# Designing an antibody Fv against a NEDD8 family protein

Target, a NEDD8 family protein from Opisthokonta: MQIKVKTLTGRDMPLDVEPQDKIIRIKEMMEEKEGISPAQQRLIFNGSQLNDDQTVQEAGIQAGASLHLVLTLRGGN

Starting Fv, numbered sequentially along each chain: VH: QVQLQQSGAELARPGASVKLSCKASGYTFTTGTMQWLKQRPGQGLEWIGAIYPEPGFAKFTQKFKDKATLTADKSSTTAYMQLSSLASEDSAVYYCARLGYRPSNGWYWGQGTTLTVSS VL: QAVVTQESALTTSPGETVTLTCRSSTGAVTTSNYANWVQEKPDHLFTGLIGGTSNRYPGVPARFSGSLIGDKAALIITGAQTEDEAIYFCALFYNDVYVFGGGTKLTVL

A model of the two together, with the target as the first chain:
Amino acid sequence: MQIKVKTLTGRDMPLDVEPQDKIIRIKEMMEEKEGISPAQQRLIFNGSQLNDDQTVQEAGIQAGASLHLVLTLRGGN
Amino acid sequence: QVQLQQSGAELARPGASVKLSCKASGYTFTTGTMQWLKQRPGQGLEWIGAIYPEPGFAKFTQKFKDKATLTADKSSTTAYMQLSSLASEDSAVYYCARLGYRPSNGWYWGQGTTLTVSS
Amino acid sequence: QAVVTQESALTTSPGETVTLTCRSSTGAVTTSNYANWVQEKPDHLFTGLIGGTSNRYPGVPARFSGSLIGDKAALIITGAQTEDEAIYFCALFYNDVYVFGGGTKLTVL
């Protein structure tokens, strides 16, 4: 199923995911596209931060869902 | 240059609420977090929380999760912190600080807002 | 909740090297704690000095350096100046939040 991840620059990045995929897999796909390591990524969906070990299905993510990609609060270290 | 201009001193009564502001300029507001900190005399510096201006997601330490609310207005490039159910221990100087996503962005601080809670 | 501990006060003289330390209650400080150092001067003037253990922020004088020493983060001032008299805070990163130490008051006599 297709979802969208909005980047820090405001672009929507379409991704194809499966219900059993874990959130860490989404971060790996974003690393391939944006060069940001998964350890720096935070994914926000419906006002909540997603955990790496959740599945797409467990997080309630459905086709056409929009996620926000932000970076960790550690800042410019 | 990055500048953070905080709102003026506040005097409040116990049980009231107050909303502090932090006007940002000199950078793209969505390219960093706005952090908030508390300093009481002799008590050092406490990190309250931070907000990502897009999408408006905020995180807090456990101590402040029921005390503080963070918001951001992208159109005015202003961050806000509301403190509720004020008590004497909330009397302090409050700072906003911007930490960018890259090392070269630095760590810039506002001038502070003094809050006095007095019965 | 992690506790970050700093010396309460240190005294040095102009030209001397002084080391401020930052200890974690959770164990040895590592690069994963992204130690930050900030200087507070009179009238609530805060300046970020060091981030990510050892990276000087833009405009910070070269006499300030950061490292890990033993189990602690350290701020080293090589050739202290009278203008360095200030309060120095460290902050350590834990589980997506920073925790500040109590600050070290540095006196330069």

All structures and binding effects here come from computed models of the complex, not from measurements.

1. What does VH A50F/Y52P with VL D96G do to the starting design, our first template? Prediction: it binds far worse. In the template, VH A50 and Y52 sit against target L73, VH Y52 hydrogen-bonds to the target backbone, and VL D96 pairs with target R42. The variant cannot be placed reliably, and no single change can be blamed.

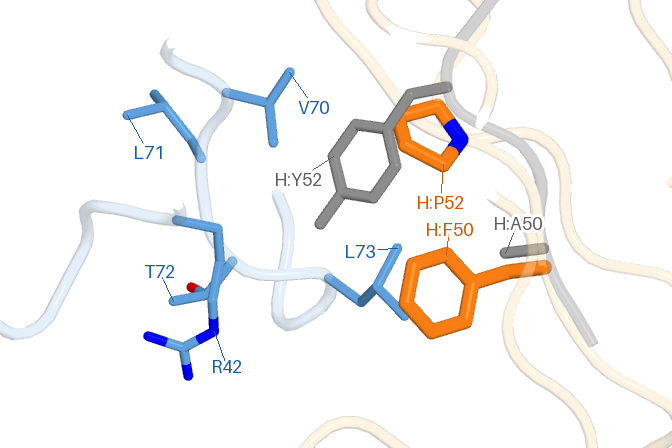
VH A50F/Y52P overlaid on the template's pose, with old side chains gray, new ones orange, and target R42 and V70 to L73 blue. These views use one predicted model apiece and draw its polar contacts as dashes; the text counts only contacts that most of the models share.

2. How does VH Y52E with VL N36G/G52A fare? Prediction: strongly deleterious. No dependable binding mode emerges. The two VL positions had little target contact, so one plausible cause is losing the VH Y52 ring, which covered hydrophobic target V70, L71 and L73.

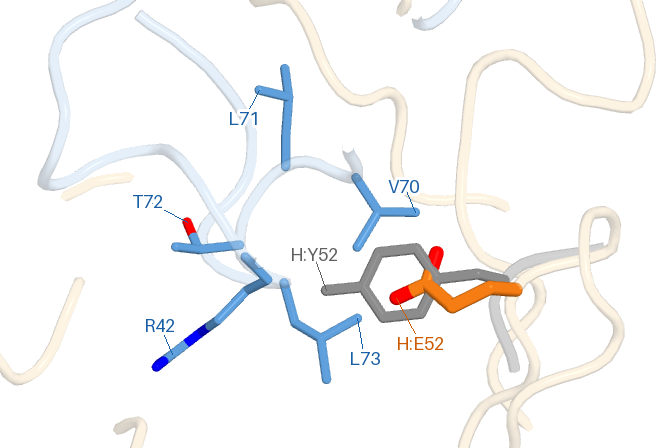
VH Y52E beside target R42 and V70 to L73.

3. What follows from VH F57N/L99W/G100N? Prediction: the set is highly unfavorable. The model settles on no clear placement. The changes remove a ring from target I44 and add bulk near target G75, and either could be costly.

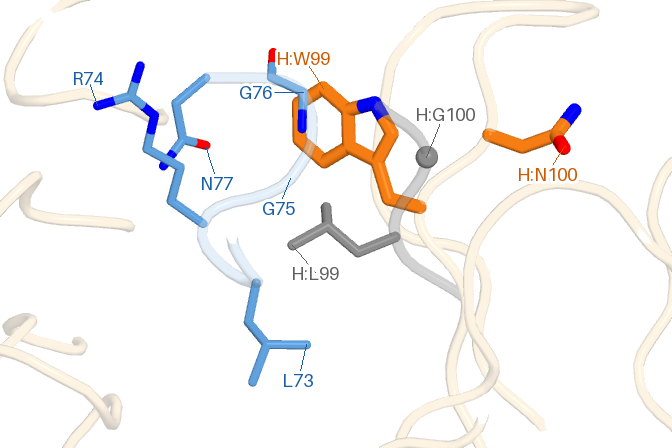
VH L99W/G100N overlaid on the template's pose, near target L73 to N77.

4. What is the effect of VH N105D/W107F? Prediction: neutral, so the template stays. Neither position keeps contact with the target before or after the changes.

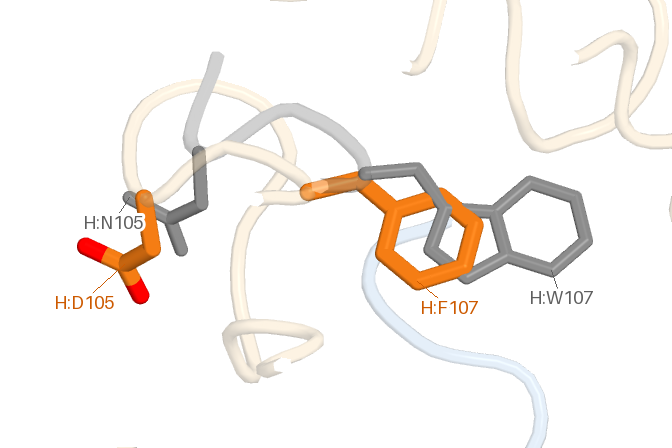
VH N105D/W107F, with no target residue near enough to draw.

5. How does VH P55G with VL F93G compare? Prediction: it binds much worse. VH P55 rested on target I44 and H68, and VL F93 on target L73 and R74. Glycines presumably leave both patches uncovered, though the variant's placement is uncertain.

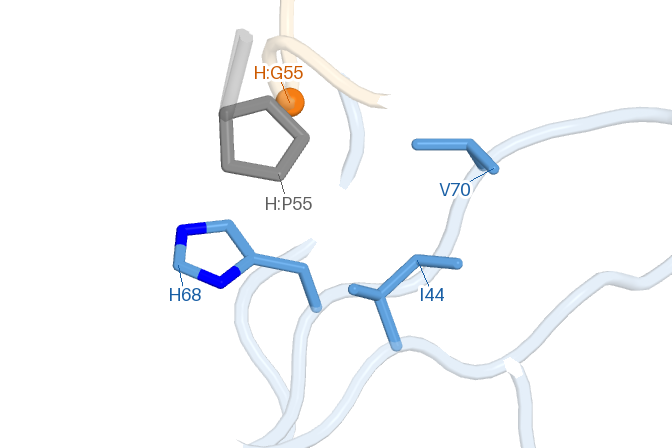
VH P55G overlaid on the template's pose, near target I44, H68 and V70.

6. What does VH F57L do alone? Prediction: it is deleterious. Phenylalanine lay across target I44, G47 and Q49. Leucine yields no reliable complex, suggesting that this surface needs more than hydrophobicity.

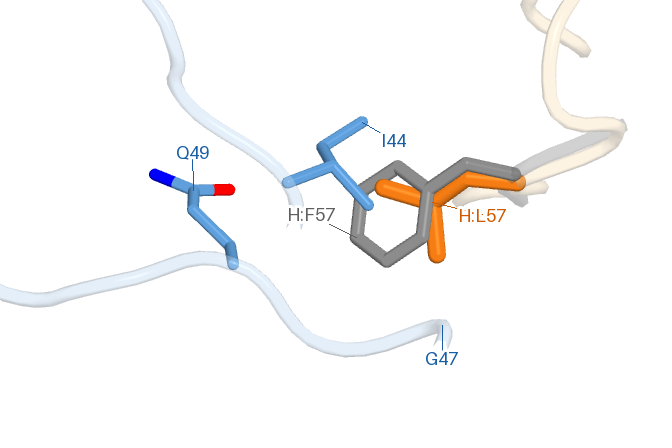
VH F57L beside target I44, G47 and Q49.

7. What about VH R102Y/P103V with VL Y98M? Prediction: beneficial, and this becomes the template. VH R102 only grazed target G76, whereas tyrosine lies against target L71, G76 and N77. VH Y101 also gains a backbone hydrogen bond with target G76. These gains apparently outweigh looser contact at VH V103 and the lost bond from VL Y98 to target R74, but no change is isolated.

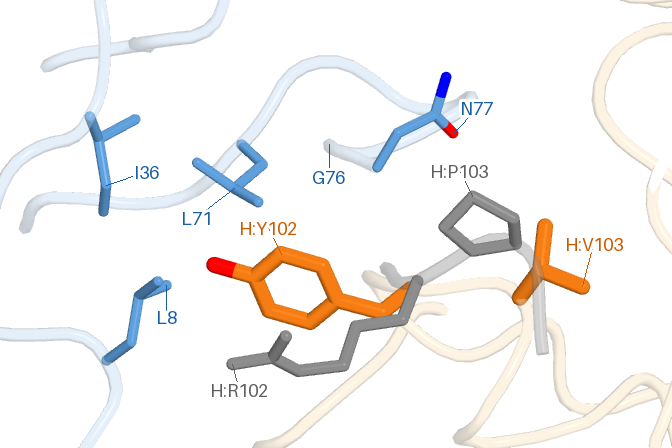
VH R102Y/P103V among target L8, I36, L71, G76 and N77.

8. How does VH E54D fare? Prediction: it binds about equally well and is not kept. The shorter acid retains the hydrogen bond to target H68 and trades packing on target K6 and H68 for a salt bridge with that lysine, seemingly an even exchange.

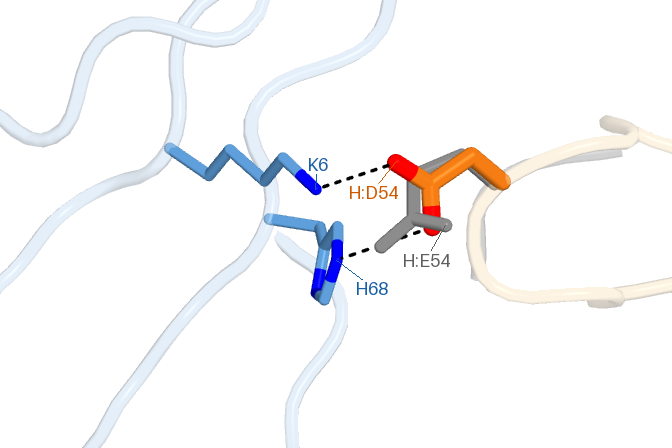
VH E54D beside target K6 and H68.

9. What comes of VH Y101F with VL D96G? Prediction: inferior by the score. The VH ring still meets target L8 and L71, but its backbone bond with target G76 disappears. VL G96 gives up the salt bridge to target R42. Either loss could explain the result.

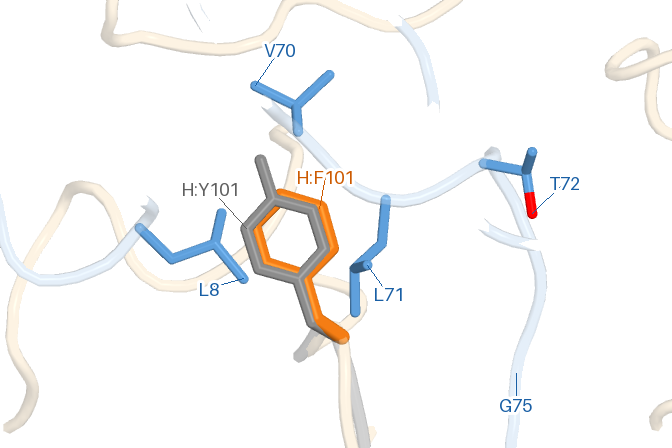
VH Y101F near target L8, V70, L71, T72 and G75.

10. What does VH F57I do? Prediction: the change is unfavorable. Isoleucine keeps target I44 and reaches G47 but no longer covers Q49, while VH Y52 loses its packing against target L71. Together with round 6, this suggests that a flat ring fits better than a branched chain.

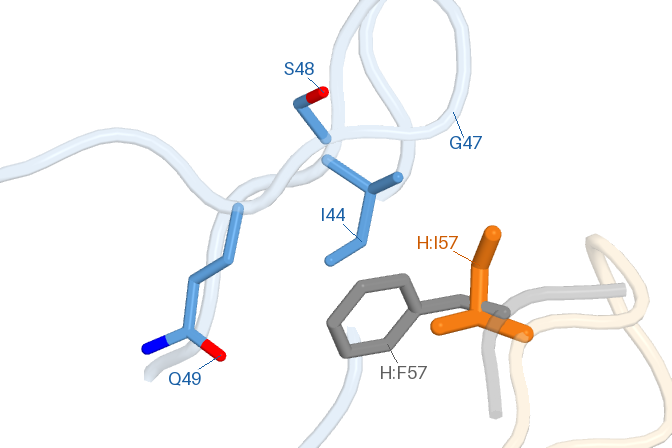
VH F57I beside target I44, G47, S48 and Q49.

11. How does VL F93N compare? Prediction: it binds better and becomes the template. Phenylalanine leaned on target L73 and R74. Asparagine still touches target L73 and adds hydrogen bonds to its backbone and to target T72. Satisfying these polar groups probably helps, although several VH contacts also rearrange.

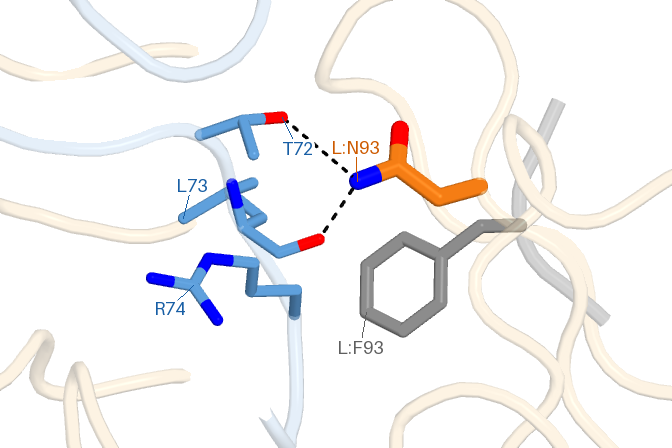
VL F93N beside target T72, L73 and R74.

12. What follows from VH Y102A with VL G52Q? Prediction: the pair is deleterious. Glutamine adds contacts with target R74, G76 and N77, but alanine abandons target L8 and L71, and VL D96 lets go of target L73. The added contacts seem not to repay those losses.

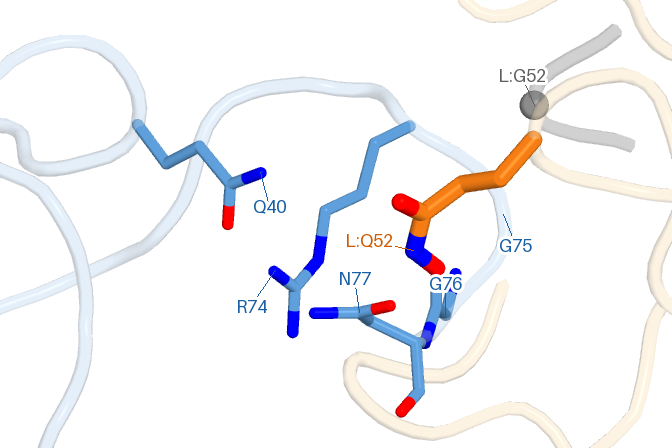
VL G52Q near target Q40 and R74 to N77.

13. What about VH F57W/K59N with VL Y57T? Prediction: it binds worse. Tryptophan keeps target I44 and Q49 but exchanges G47 and S48 for V70. VH N59 loses the hydrogen bond to target Q49, and VL T57 no longer reaches target G75. The cost may be shared.

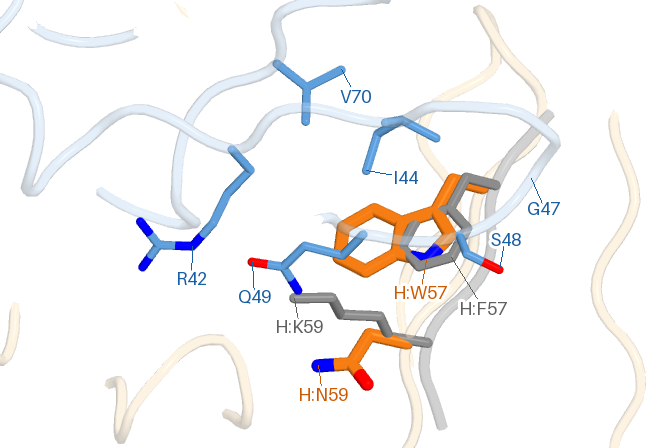
VH F57W/K59N among target R42, I44, G47 to Q49 and V70.

14. How does VH L99I/Y101R with VL Y34N fare? Prediction: far inferior by the score. Arginine keeps target L71 but leaves L8 for I36, and VL N34 loses target T72. Replacing both rings with polar side chains probably weakens packing, while VH I99 stays against target R74.

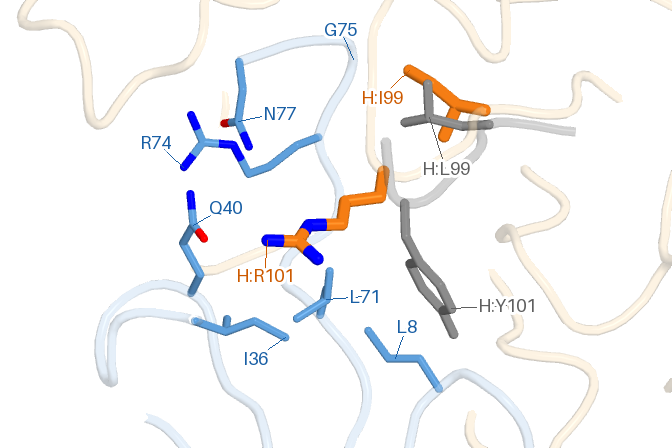
VH L99I/Y101R near target L8, I36, L71, R74 and G75.

15. What is the effect of VH T33E with VL G51L? Prediction: strongly unfavorable. Threonine touched target L73, whereas glutamate forms a salt bridge with target R74. The binding mode shifts, with target L73 leaving VH W47 and A50 and meeting VL L51. The new charge pair apparently cannot offset this rearrangement.

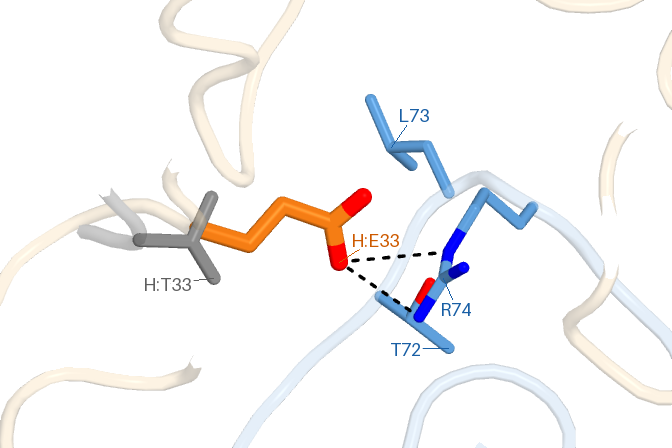
VH T33E beside target T72, L73 and R74.

16. What comes of VH T33A/E54D? Prediction: favorable, and both changes are kept. Alanine mostly withdraws from target L73, while aspartate again pairs with target K6 and bonds to H68. VH Y101 gains contact with target V70, and VL Y34 with target Q40. Since VH E54D was neutral on an earlier template, the smaller VH A33 may let the interface settle, but it is never tested alone.

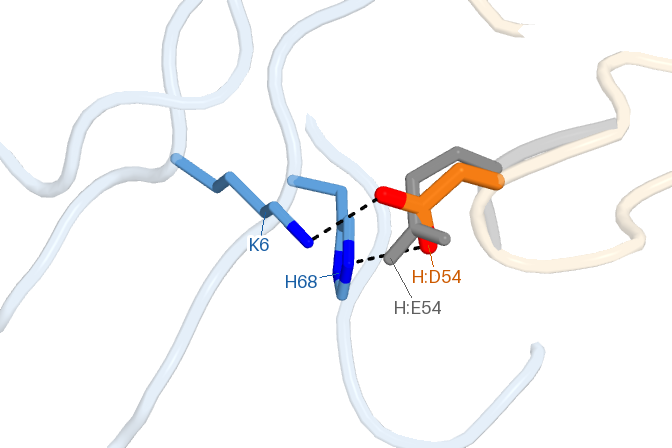
VH E54D with target K6 and H68.

The best design comes from round 16, carries VH T33A/E54D/R102Y/P103V and VL F93N/Y98M, and is predicted with a confident interface to bind far better than the start: VH: QVQLQQSGAELARPGASVKLSCKASGYTFTTGAMQWLKQRPGQGLEWIGAIYPDPGFAKFTQKFKDKATLTADKSSTTAYMQLSSLASEDSAVYYCARLGYYVSNGWYWGQGTTLTVSS VL: QAVVTQESALTTSPGETVTLTCRSSTGAVTTSNYANWVQEKPDHLFTGLIGGTSNRYPGVPARFSGSLIGDKAALIITGAQTEDEAIYFCALNYNDVMVFGGGTKLTVL

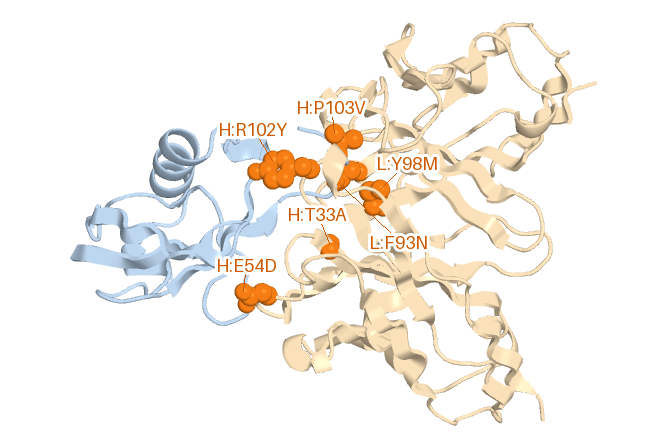
The final complex, with the target pale blue, the binder pale orange and side chains that differ from the start as orange spheres.

The predictions favor aromatic rings over the target's hydrophobic surface: VH F57 on target I44, VH Y52 on target V70 and L71, and VH Y101 and Y102 on target L8. VH F57 has the clearest support, since the others change only in combinations. VH P55 adds cover at target I44 and H68, while VH W47, VH L99 and VL M98 give target L73 nonpolar surroundings.

They also favor well-placed polar partners, above all VL N93 for target T72 and the L73 backbone. Acids at VH position 54 and VL position 96 complement target K6 and R42, respectively.

The models argue against aliphatic replacements at VH position 57 and, less directly, against removing interface rings, cutting contact residues down to glycine, or adding bulk beside the target's tail from L73 to N77. A new salt bridge or extra contact does not by itself ensure better predicted binding.